Side-chain swaps in a minibinder against a pRiA4b Orf3-like protein

The target is a plasmid pRiA4b Orf3-like domain-containing protein from Bacillota.

Target sequence: MKREKEVSYVISVSLGTGCYRHIKISSNATLDCFAQAVLDAFEFDNDHLYAFFLNNKRWDNGDAYYSDNADSADRLATHYKLKQVGLTAGKKFLYLFDFGDDWTFNCKVLRILEEETKKPEVIRSKGEAPEQYYDEYEEEYEEDFDDDDD

Starting binder: RRRRRRRGRRWYIFDVTVENPDGTLRVKTIELSLRTDYTEEELIDKVREIVRNAPRAYFGRREVDIDNSTIYVRLREVQ

Co-folded model of the target and the binder:
């Protein structure tokens, strides 16, 4: 009788030089679960559509998986487990979040481990996460006079 | 003292029509959260770009021949 071994991935996710997170996640998790884990790692709200480009080619719809949109009928990230999409050590792929603001997460499979992961886990963190939304600074063109001139 | 304000973003509703080379039309209502500092022309151009680059987010594989289609976009309303 052969025991089934659990597999987990360690995936590096980067927004740019010096800012990355390493996420450990079960091979049984969906691409959508991974998408949420990335947003959690960077403290982004999950409030936009997204796509994965598993051949690492931006806008190449031949190997793309999409967020669940009730009108979409094809290749939904919620329907595919990570083990089903050909992740090997060293594989690079793109996670494009928010088609309006175009957040591009560069992903790389670092390691494949024979171990269970119950919930996605950030196991390494480097660099400060950027703000998803900027607070606008009011230009205080000497308009604080009212506070001073009472 | 500097006061911080949240960057203005709004949900916009667009009527998008894709005309395939054979003349068939595919229509979608698309909602996007976009910056309020865009003009209407910039909003429409942005939506057209998104649909051209990510058609499978909105349409099935066989619904549109996106590389050879014309994309019409109309801003419906701000939410």
């Amino acid at each position: 009788m052969k025991r089934e071994k659990e597999v987990s991935y360690v995936i590096s996710v980067s927004l740019g030089t010096g800012c990355y997170r390493h996420i450990k996640i079960s091979s049984n998790a969906t691409l959508d679960c991974f998408a949420q884990a990335v947003l959690d790692a960077f403290e982004f709200d999950n409030d936009h559509l997204y796509a994965f480009f598993l051949n690492n080619k931006r806008w190449d719809n031949g190997d793309a998986y999409y967020s669940d949109n009730a009108d979409s009928a094809d290749r939904l990230a919620t329907h595919y487990k990570l083990k089903q999409v050909g992740l090997t050590a060293g594989k690079k792929f793109l996670y494009l979040f928010d088609f309006g603001d175009d957040w591009t997460f560069n992903c790389k499979v670092l390691r494949i481990l024979e171990e269970e992961t119950k919930k996605p886990e950030v196991i390494r963190s480097k660099g400060e996460a950027p703000e998803q939304y900027y607070d606008e600074y009011e230009e205080e063109y000497e308009e604080d006079f009212d506070d001073d001139d009472d | 003292r500097r006061r911080r304000r949240r960057r203005g973003r709004r949900w916009y509703i667009f009527d998008v029509t894709v005309e395939n080379p054979d003349g068939t039309l595919r229509v979608k209502t698309i909602e996007l959260s976009l910056r309020t500092d865009y003009t209407e022309e910039e909003l429409i151009d942005k939506v057209r770009e998104i649909v051209r680059n990510a058609p499978r987010a909105y349409f099935g594989r066989r619904e549109v021949d996106i590389d050879n289609s014309t994309i019409y976009v109309r801003l419906r309303e701000v939410q």

All structures and outcomes here are computed predictions, untested by experiment.

Mutant 1. Problem: Lys46, in the binder's helix, rests against target Gly100. Would K46R tighten or loosen the grip? Solution: Neither, by prediction. Arginine hydrogen-bonds to the target's Phe99 backbone and pairs with Asp102, but the starting design remains the baseline.

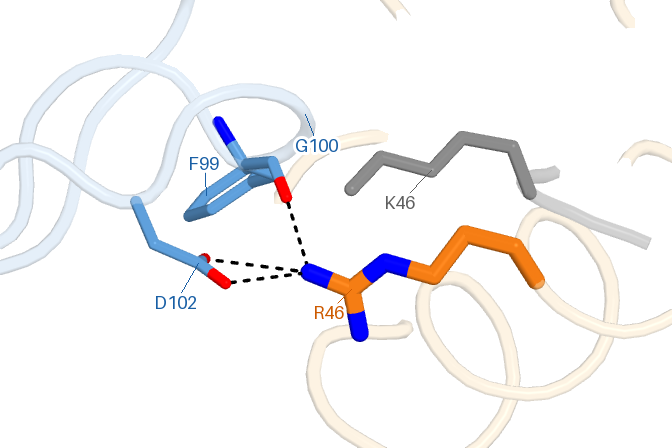
K46R near Phe99, Gly100 and Asp102, with the old side chain gray, the new orange and target residues blue. Throughout, dashed lines are the polar contacts of just the one model drawn; the discussion ignores those that don't recur across predictions.

Mutant 2. Problem: Binder Arg9, on the first strand, salt-bridges target Asp101 and touches Tyr133, while binder Lys46 meets target Gly100. Is R9N with K46T a gain or a loss? Solution: A predicted wash. Asn9 hydrogen-bonds to target Asp101, perhaps compensating for the bridge, and Thr46 makes no lasting contact.

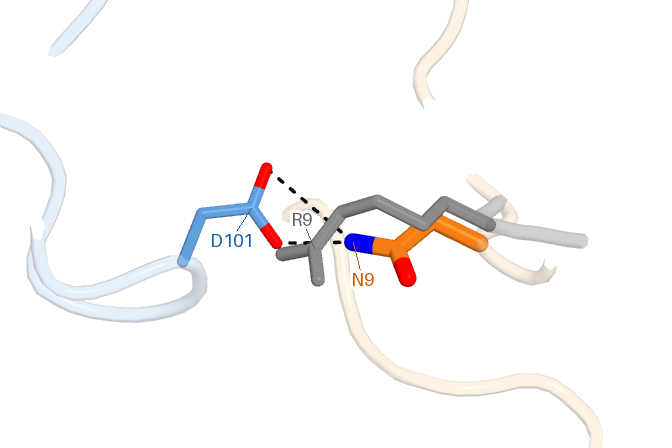
R9N beside target Asp101.

Mutant 3. Problem: The binder's helical Arg56 touches target Tyr66, bonds to the Asn61 backbone and pairs with Asp74, close to Arg75. Would binding be better or worse after R56P? Solution: Better, as modelled, making this the baseline. Proline nestles against target Asn61 and Tyr66, and its backbone bonds to Ser72. Relief from repulsion by target Arg75 may contribute.

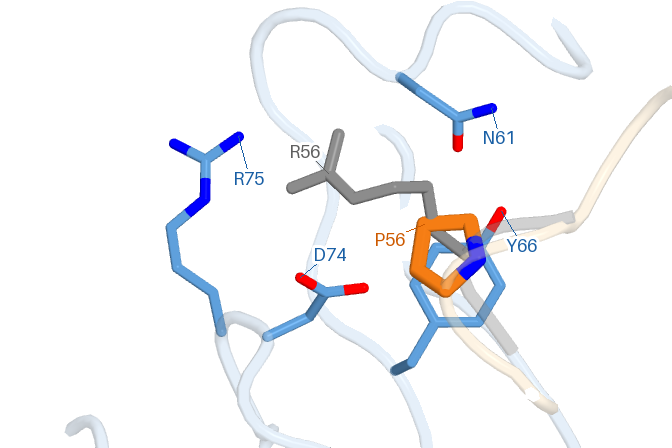
R56P among target Asn61, Tyr66, Asp74 and Arg75.

Mutant 4. Problem: The binder's strand residue Trp11 touches target His48, its helical Tyr58 touches target Leu49, and its loop residue Glu63 has no steady partner. Is binding lower or higher after W11F, Y58M and E63D? Solution: Predicted to be far lower. No reliable bound arrangement emerges. Shrinking aromatic contacts may be responsible, but no swap is isolated.

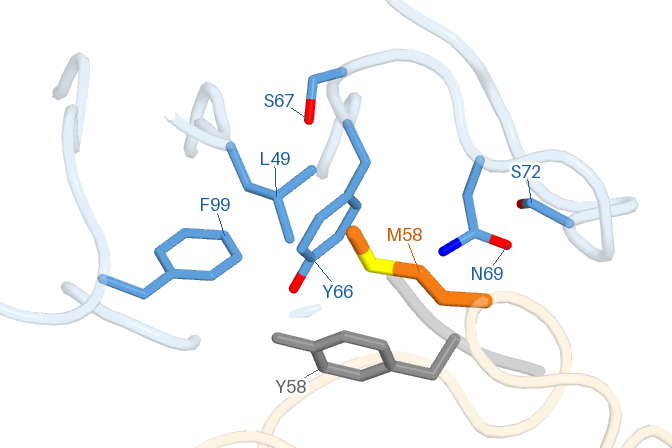
Y58M near target Leu49, Tyr66 and Phe99.

Mutant 5. Problem: Binder loop residue Ser69 makes no lasting target contact. Is S69A cause for worry? Solution: Yes, binding is predicted to worsen. Alanine also stays clear, yet binder Arg5 and Ala57 lose backbone hydrogen bonds to target Glu136 and Asn69, respectively. Any effect seems indirect.

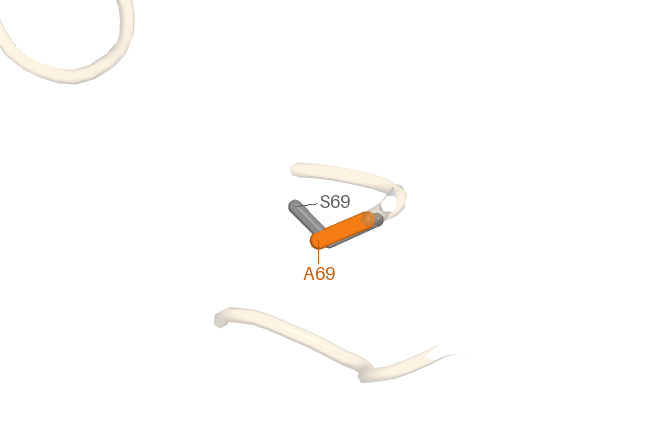
S69A, with no target residue close enough to draw.

Mutant 6. Problem: Binder loop residue Arg7 pairs with target Asp101 and leans on Tyr134. Assess whether R7E gains or loses affinity. Solution: A large loss is expected. The binder cannot be placed reliably, plausibly because this acidic region repels glutamate.

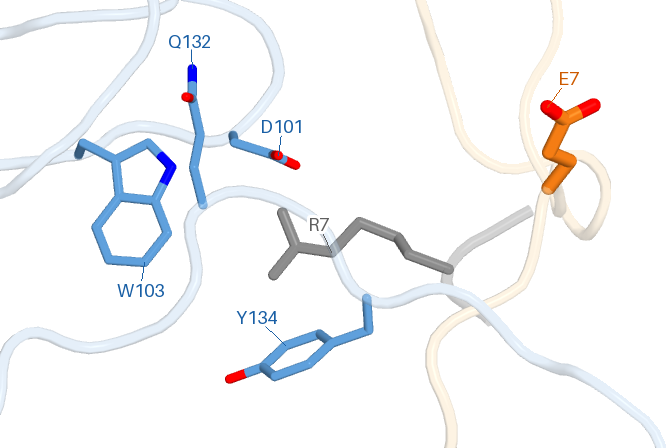
R7E overlaid on the baseline pose, near target Asp101 and Tyr134.

Mutant 7. Problem: The binder's strand residue Ser33 grazes target His48 and Gly100, its Lys46 now pairs with target Asp102, and its loop residue Gly60 skims target Asp71, Ala73 and Asp74. Would S33Q, K46R and G60P tighten or loosen the grip? Solution: Tighten it, by prediction, and all three join the baseline. Gln33 contacts target His48 and hydrogen-bonds to Tyr133. Arg46 keeps the bridge and bonds to the target's Phe99 and Gly100 backbone, while Pro60 meets target Ser72. Longer reach at positions 33 and 46 may help, though K46R alone was neutral earlier.

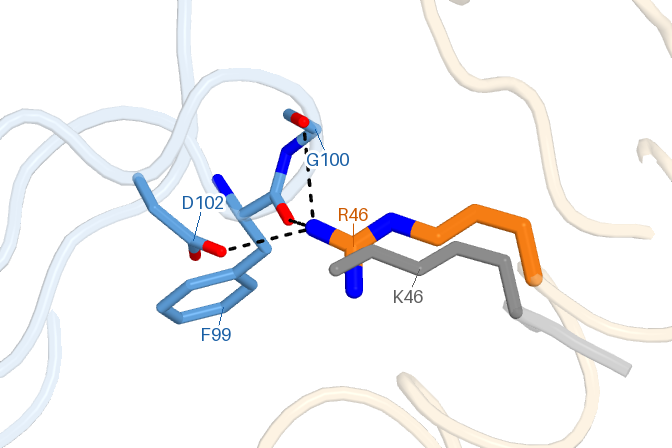
K46R with target Phe99, Gly100 and Asp102.

Mutant 8. Problem: Binder Arg9 salt-bridges target Asp101. Is R9Y a gain or a loss? Solution: A large predicted loss. Tyrosine hydrogen-bonds to target Asp101 and touches Tyr133, but binder Trp11 and Gln33 release target His48, and binder Arg7 loses its backbone bond to target Tyr134. In this baseline, the ring may unsettle its neighbors.

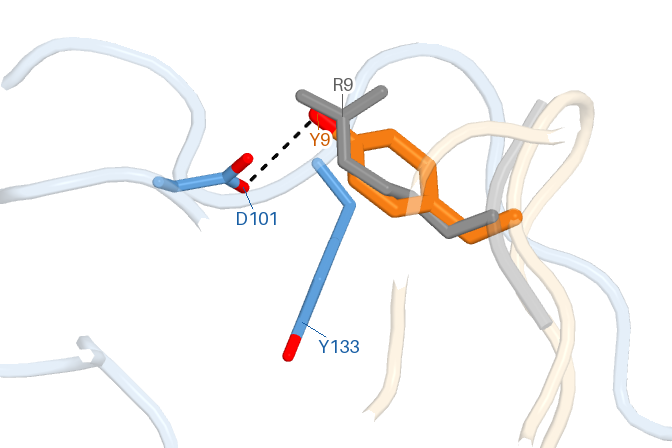
R9Y beside target Asp101 and Tyr133.

Mutant 9. Problem: Binder loop residue Arg3 brushes target Asp135 and Glu136. On the binder's helix, Asn53 contacts target Trp59 and Asn61, and Ala54 sits against target Trp59, Tyr66 and Phe99. Would binding be better or worse after R3M, N53W and A54W? Solution: Far worse, as modelled. No dependable complex appears. Tryptophan probably overfills alanine's niche, although the other swaps could contribute.

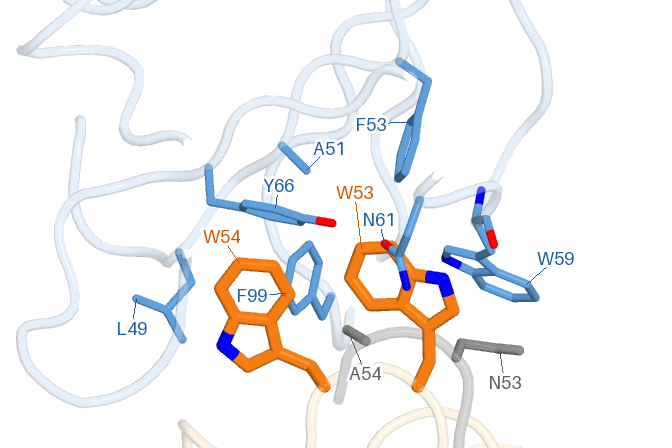
A54W and N53W near target Trp59, Asn61, Tyr66 and Phe99.

Mutant 10. Problem: Leu32, on the binder's second strand, has no steady target partner. Is binding lower or higher after L32I? Solution: Neither; the prediction is essentially unchanged. The binder shifts, and isoleucine grazes target Phe99 and Gly100, apparently adding little.

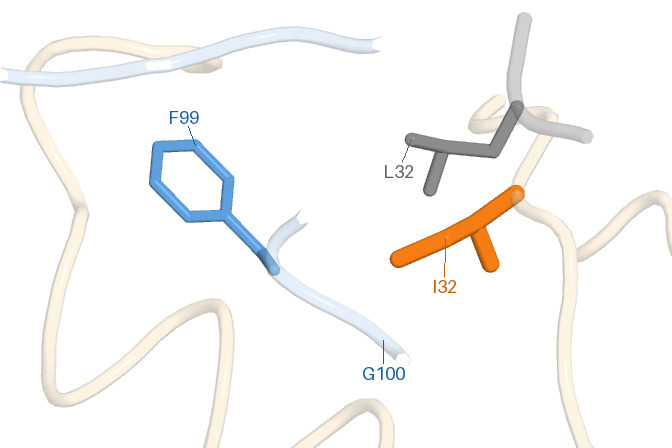
L32I near target Phe99 and Gly100.

Mutant 11. Problem: Binder Arg46 bonds to target Phe99, Gly100 and Asp102. Might R46H wreck binding? Solution: Yes, a severe decline is predicted. No convincing pose remains, probably because the shorter, mostly neutral histidine cannot sustain arginine's network.

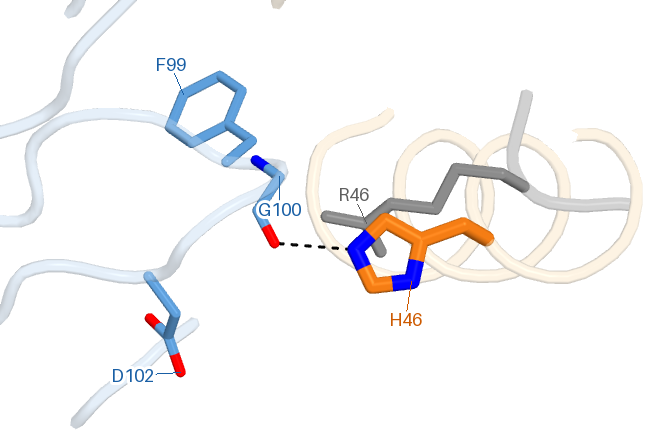
R46H with target Phe99, Gly100 and Asp102.

Mutant 12. Problem: Binder Arg7 now lies against target Tyr134 and Glu136, sharing a backbone hydrogen bond with the former. Assess whether R7P gains or loses affinity. Solution: A gain is expected, and the swap is kept. Proline has no steady contact, but the binder repositions and its Pro60 reaches target Asp71. The contacts explain little; loop stiffening is one possibility.

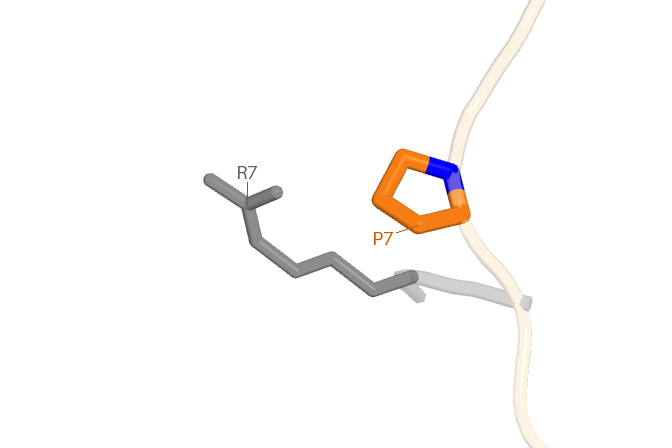
R7P, with no target residue near enough to show.

Mutant 13. Problem: Binder loop residue Arg6 lacks a steady partner, while Arg9 pairs with target Asp101. Would R6Y with R9H tighten or loosen the grip? Solution: Loosen it greatly, by prediction. In a shifted pose, both rings touch target Tyr133, with Tyr6 hydrogen-bonding to target Asp45 and His9 to target Asp101. These contacts may not repay the lost salt bridge.

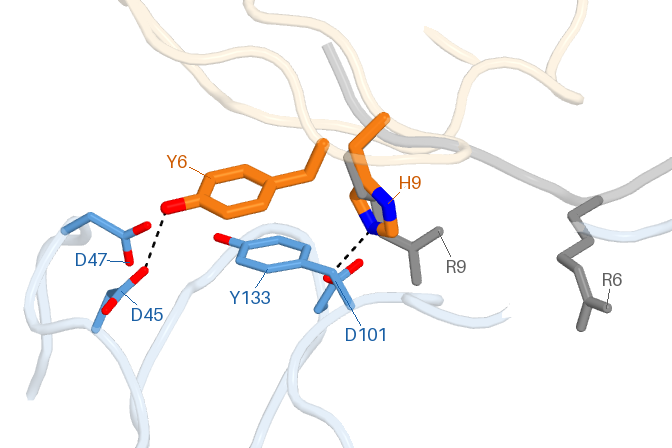
R6Y and R9H among target Asp45, Asp47, Asp101 and Tyr133.

Mutant 14. Problem: Binder Arg6 is still unengaged, and helical Pro55 grazes target Asn61. Is R6Y with P55T a gain or a loss? Solution: A predicted gain, giving a new baseline. Binder Tyr6 and Arg9 lie against target Tyr133, binder Gln33 hydrogen-bonds to target His48, and Thr55 merely brushes target Asn61. Aromatic packing may help, though P55T could share the credit. This casts suspicion on R9H in mutant 13.

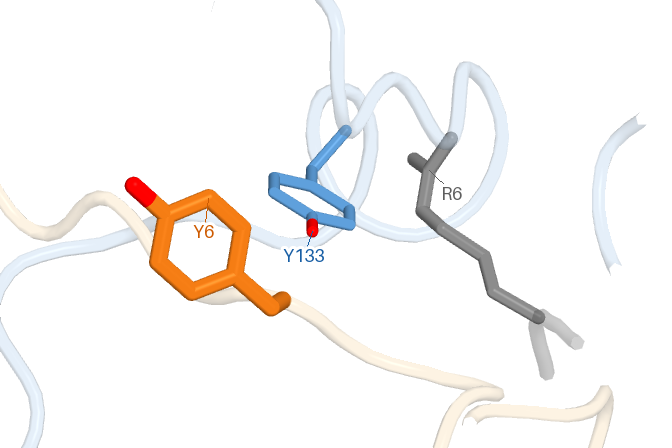
R6Y beside target Tyr133.

Mutant 15. Problem: Binder Arg46 holds target Phe99, Gly100 and Asp102, and binder loop residue Phe59 skims target Ser72. Would binding be better or worse after R46H and F59Y? Solution: Far worse, as modelled. His46 touches only target Gly100, Tyr59 has no steady partner, and the shifted binder loses bonds to target Ser72 and Ala73. Mutant 11 points to histidine as the likely cause.

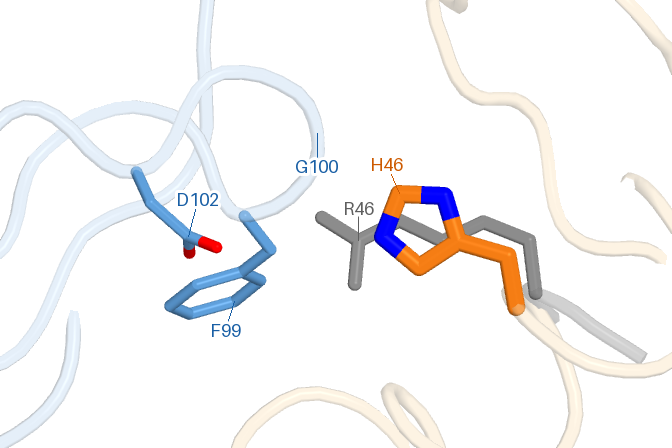
R46H near target Phe99, Gly100 and Asp102.

Mutant 16. Problem: Binder Pro7 touches target Asp135, and binder Arg9 engages target Asp101 and Tyr133. Is binding lower or higher after P7R and R9Y? Solution: Predicted to be much the same. Arg7 salt-bridges target Asp135, while Tyr9 hydrogen-bonds to target Asp101 and touches Tyr133. The new bridge or changed surroundings may cushion R9Y.

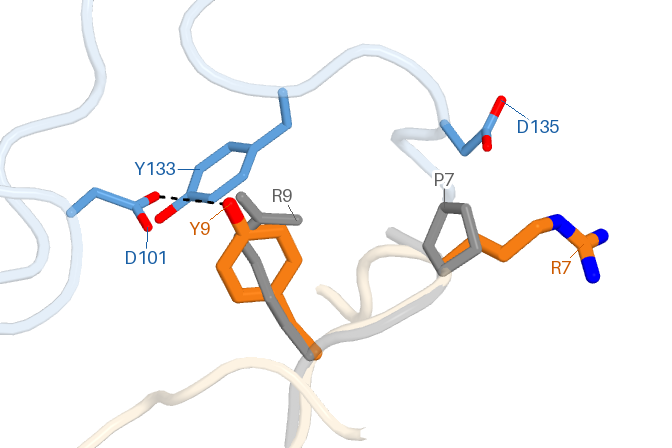
P7R and R9Y with target Asp101, Tyr133 and Asp135.

Mutant 17. Problem: Binder loop residue Arg4 has no steady partner, while Asn53 touches target Trp59 and bonds through its backbone to Asn61. Should R4K with N53V worry us? Solution: Yes, weaker binding is predicted. Lys4 pairs with target Asp135 and valine preserves asparagine's contacts, but binder Ala57 loses its bond to target Ser72. The contacts leave the cause unclear.

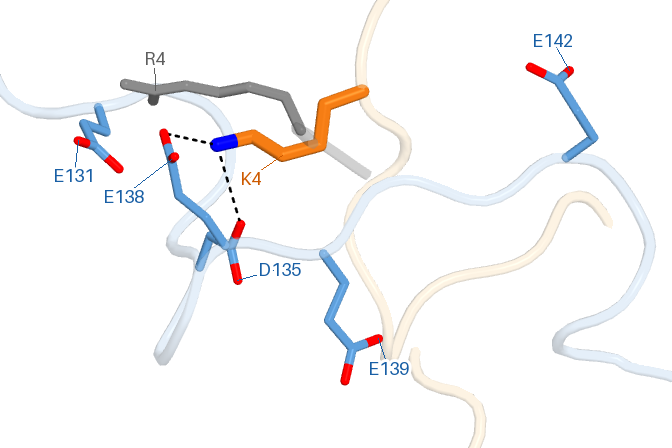
R4K near target Asp135, Glu138 and Glu142.

Mutant 18. Problem: Binder Leu32 still makes no lasting contact. Assess whether L32I gains or loses affinity in this baseline. Solution: Affinity is expected to hold. Isoleucine meets target Phe99 and packing grows elsewhere, while binder Ala57 loses its bond to target Ser72, perhaps an even trade.

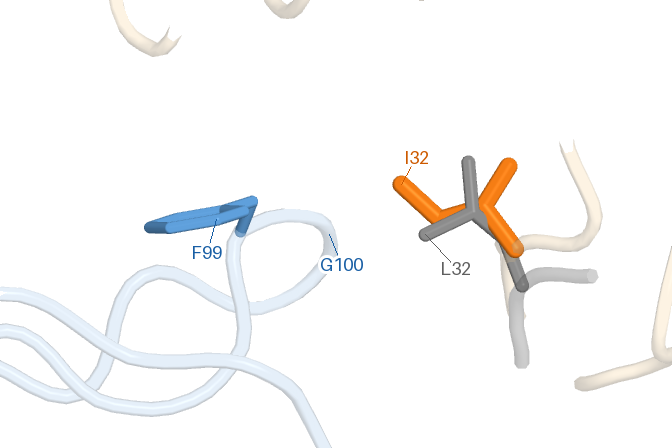
L32I beside target Phe99 and Gly100.

Mutant 19. Problem: Binder Arg9 engages target Asp101 and Tyr133, while the binder's Ser69 and third-strand Arg74 lack steady partners. Would R9Y, S69A and R74E tighten or loosen the grip? Solution: Neither, by prediction. Tyr9 keeps both partners, trading the bridge for a hydrogen bond, and Ala69 and Glu74 stay unengaged. Binder Tyr58 bonds to target Ser72 as binder Ala57 sheds contacts. Why two previously harmful swaps are tolerated here is unexplained.

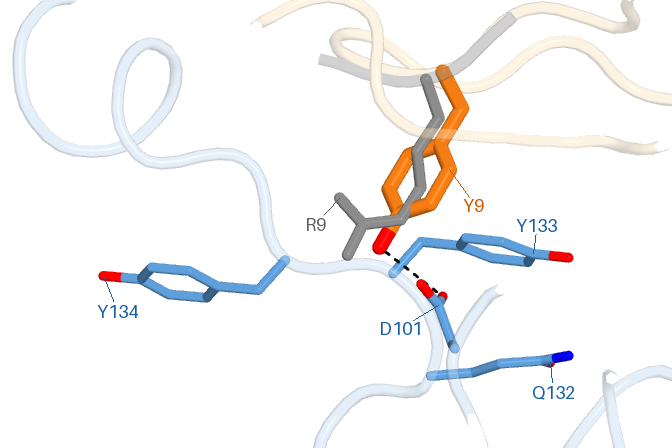
R9Y among target Asp101, Gln132, Tyr133 and Tyr134.

The best design is mutant 14, predicted to bind far better than the start. It carries R6Y, R7P, S33Q, K46R, P55T, R56P and G60P.

Final binder: RRRRRYPGRRWYIFDVTVENPDGTLRVKTIELQLRTDYTEEELIDRVREIVRNATPAYFPRREVDIDNSTIYVRLREVQ

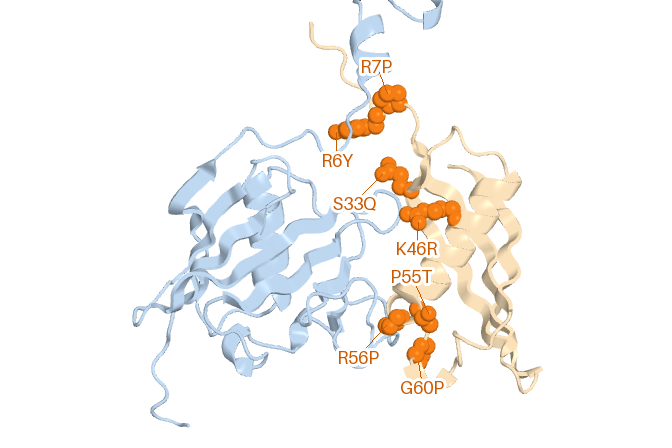
The final complex, with the target pale blue, the binder pale orange and changed side chains as orange spheres.

The predictions favor a binder helix whose Ile50, Asn53, Ala54, Pro56, Ala57 and Tyr58 cover the target's hydrophobic Leu49, Trp59, Tyr66 and Phe99. Proline outperforms arginine at binder position 56, and position 54 probably needs to stay small. Binder Arg46 supplies a long, positive hydrogen-bond donor for target Asp102 and the nearby backbone. Around target His48 and Tyr133, the favored binder offers aromatic Tyr6 and Trp11 and polar Gln33, with proline in the loop at 7. Arginine at 9 is the most dependable partner for target Asp101, though neutral donors sometimes suffice.

The predictions argue against glutamate at binder position 7, histidine at 46 and probably at 9, and, less certainly, bulky rings at 53 and 54 or smaller side chains at 11 and 58. Even binder Ser69, which has no steady target contact, is safer left alone.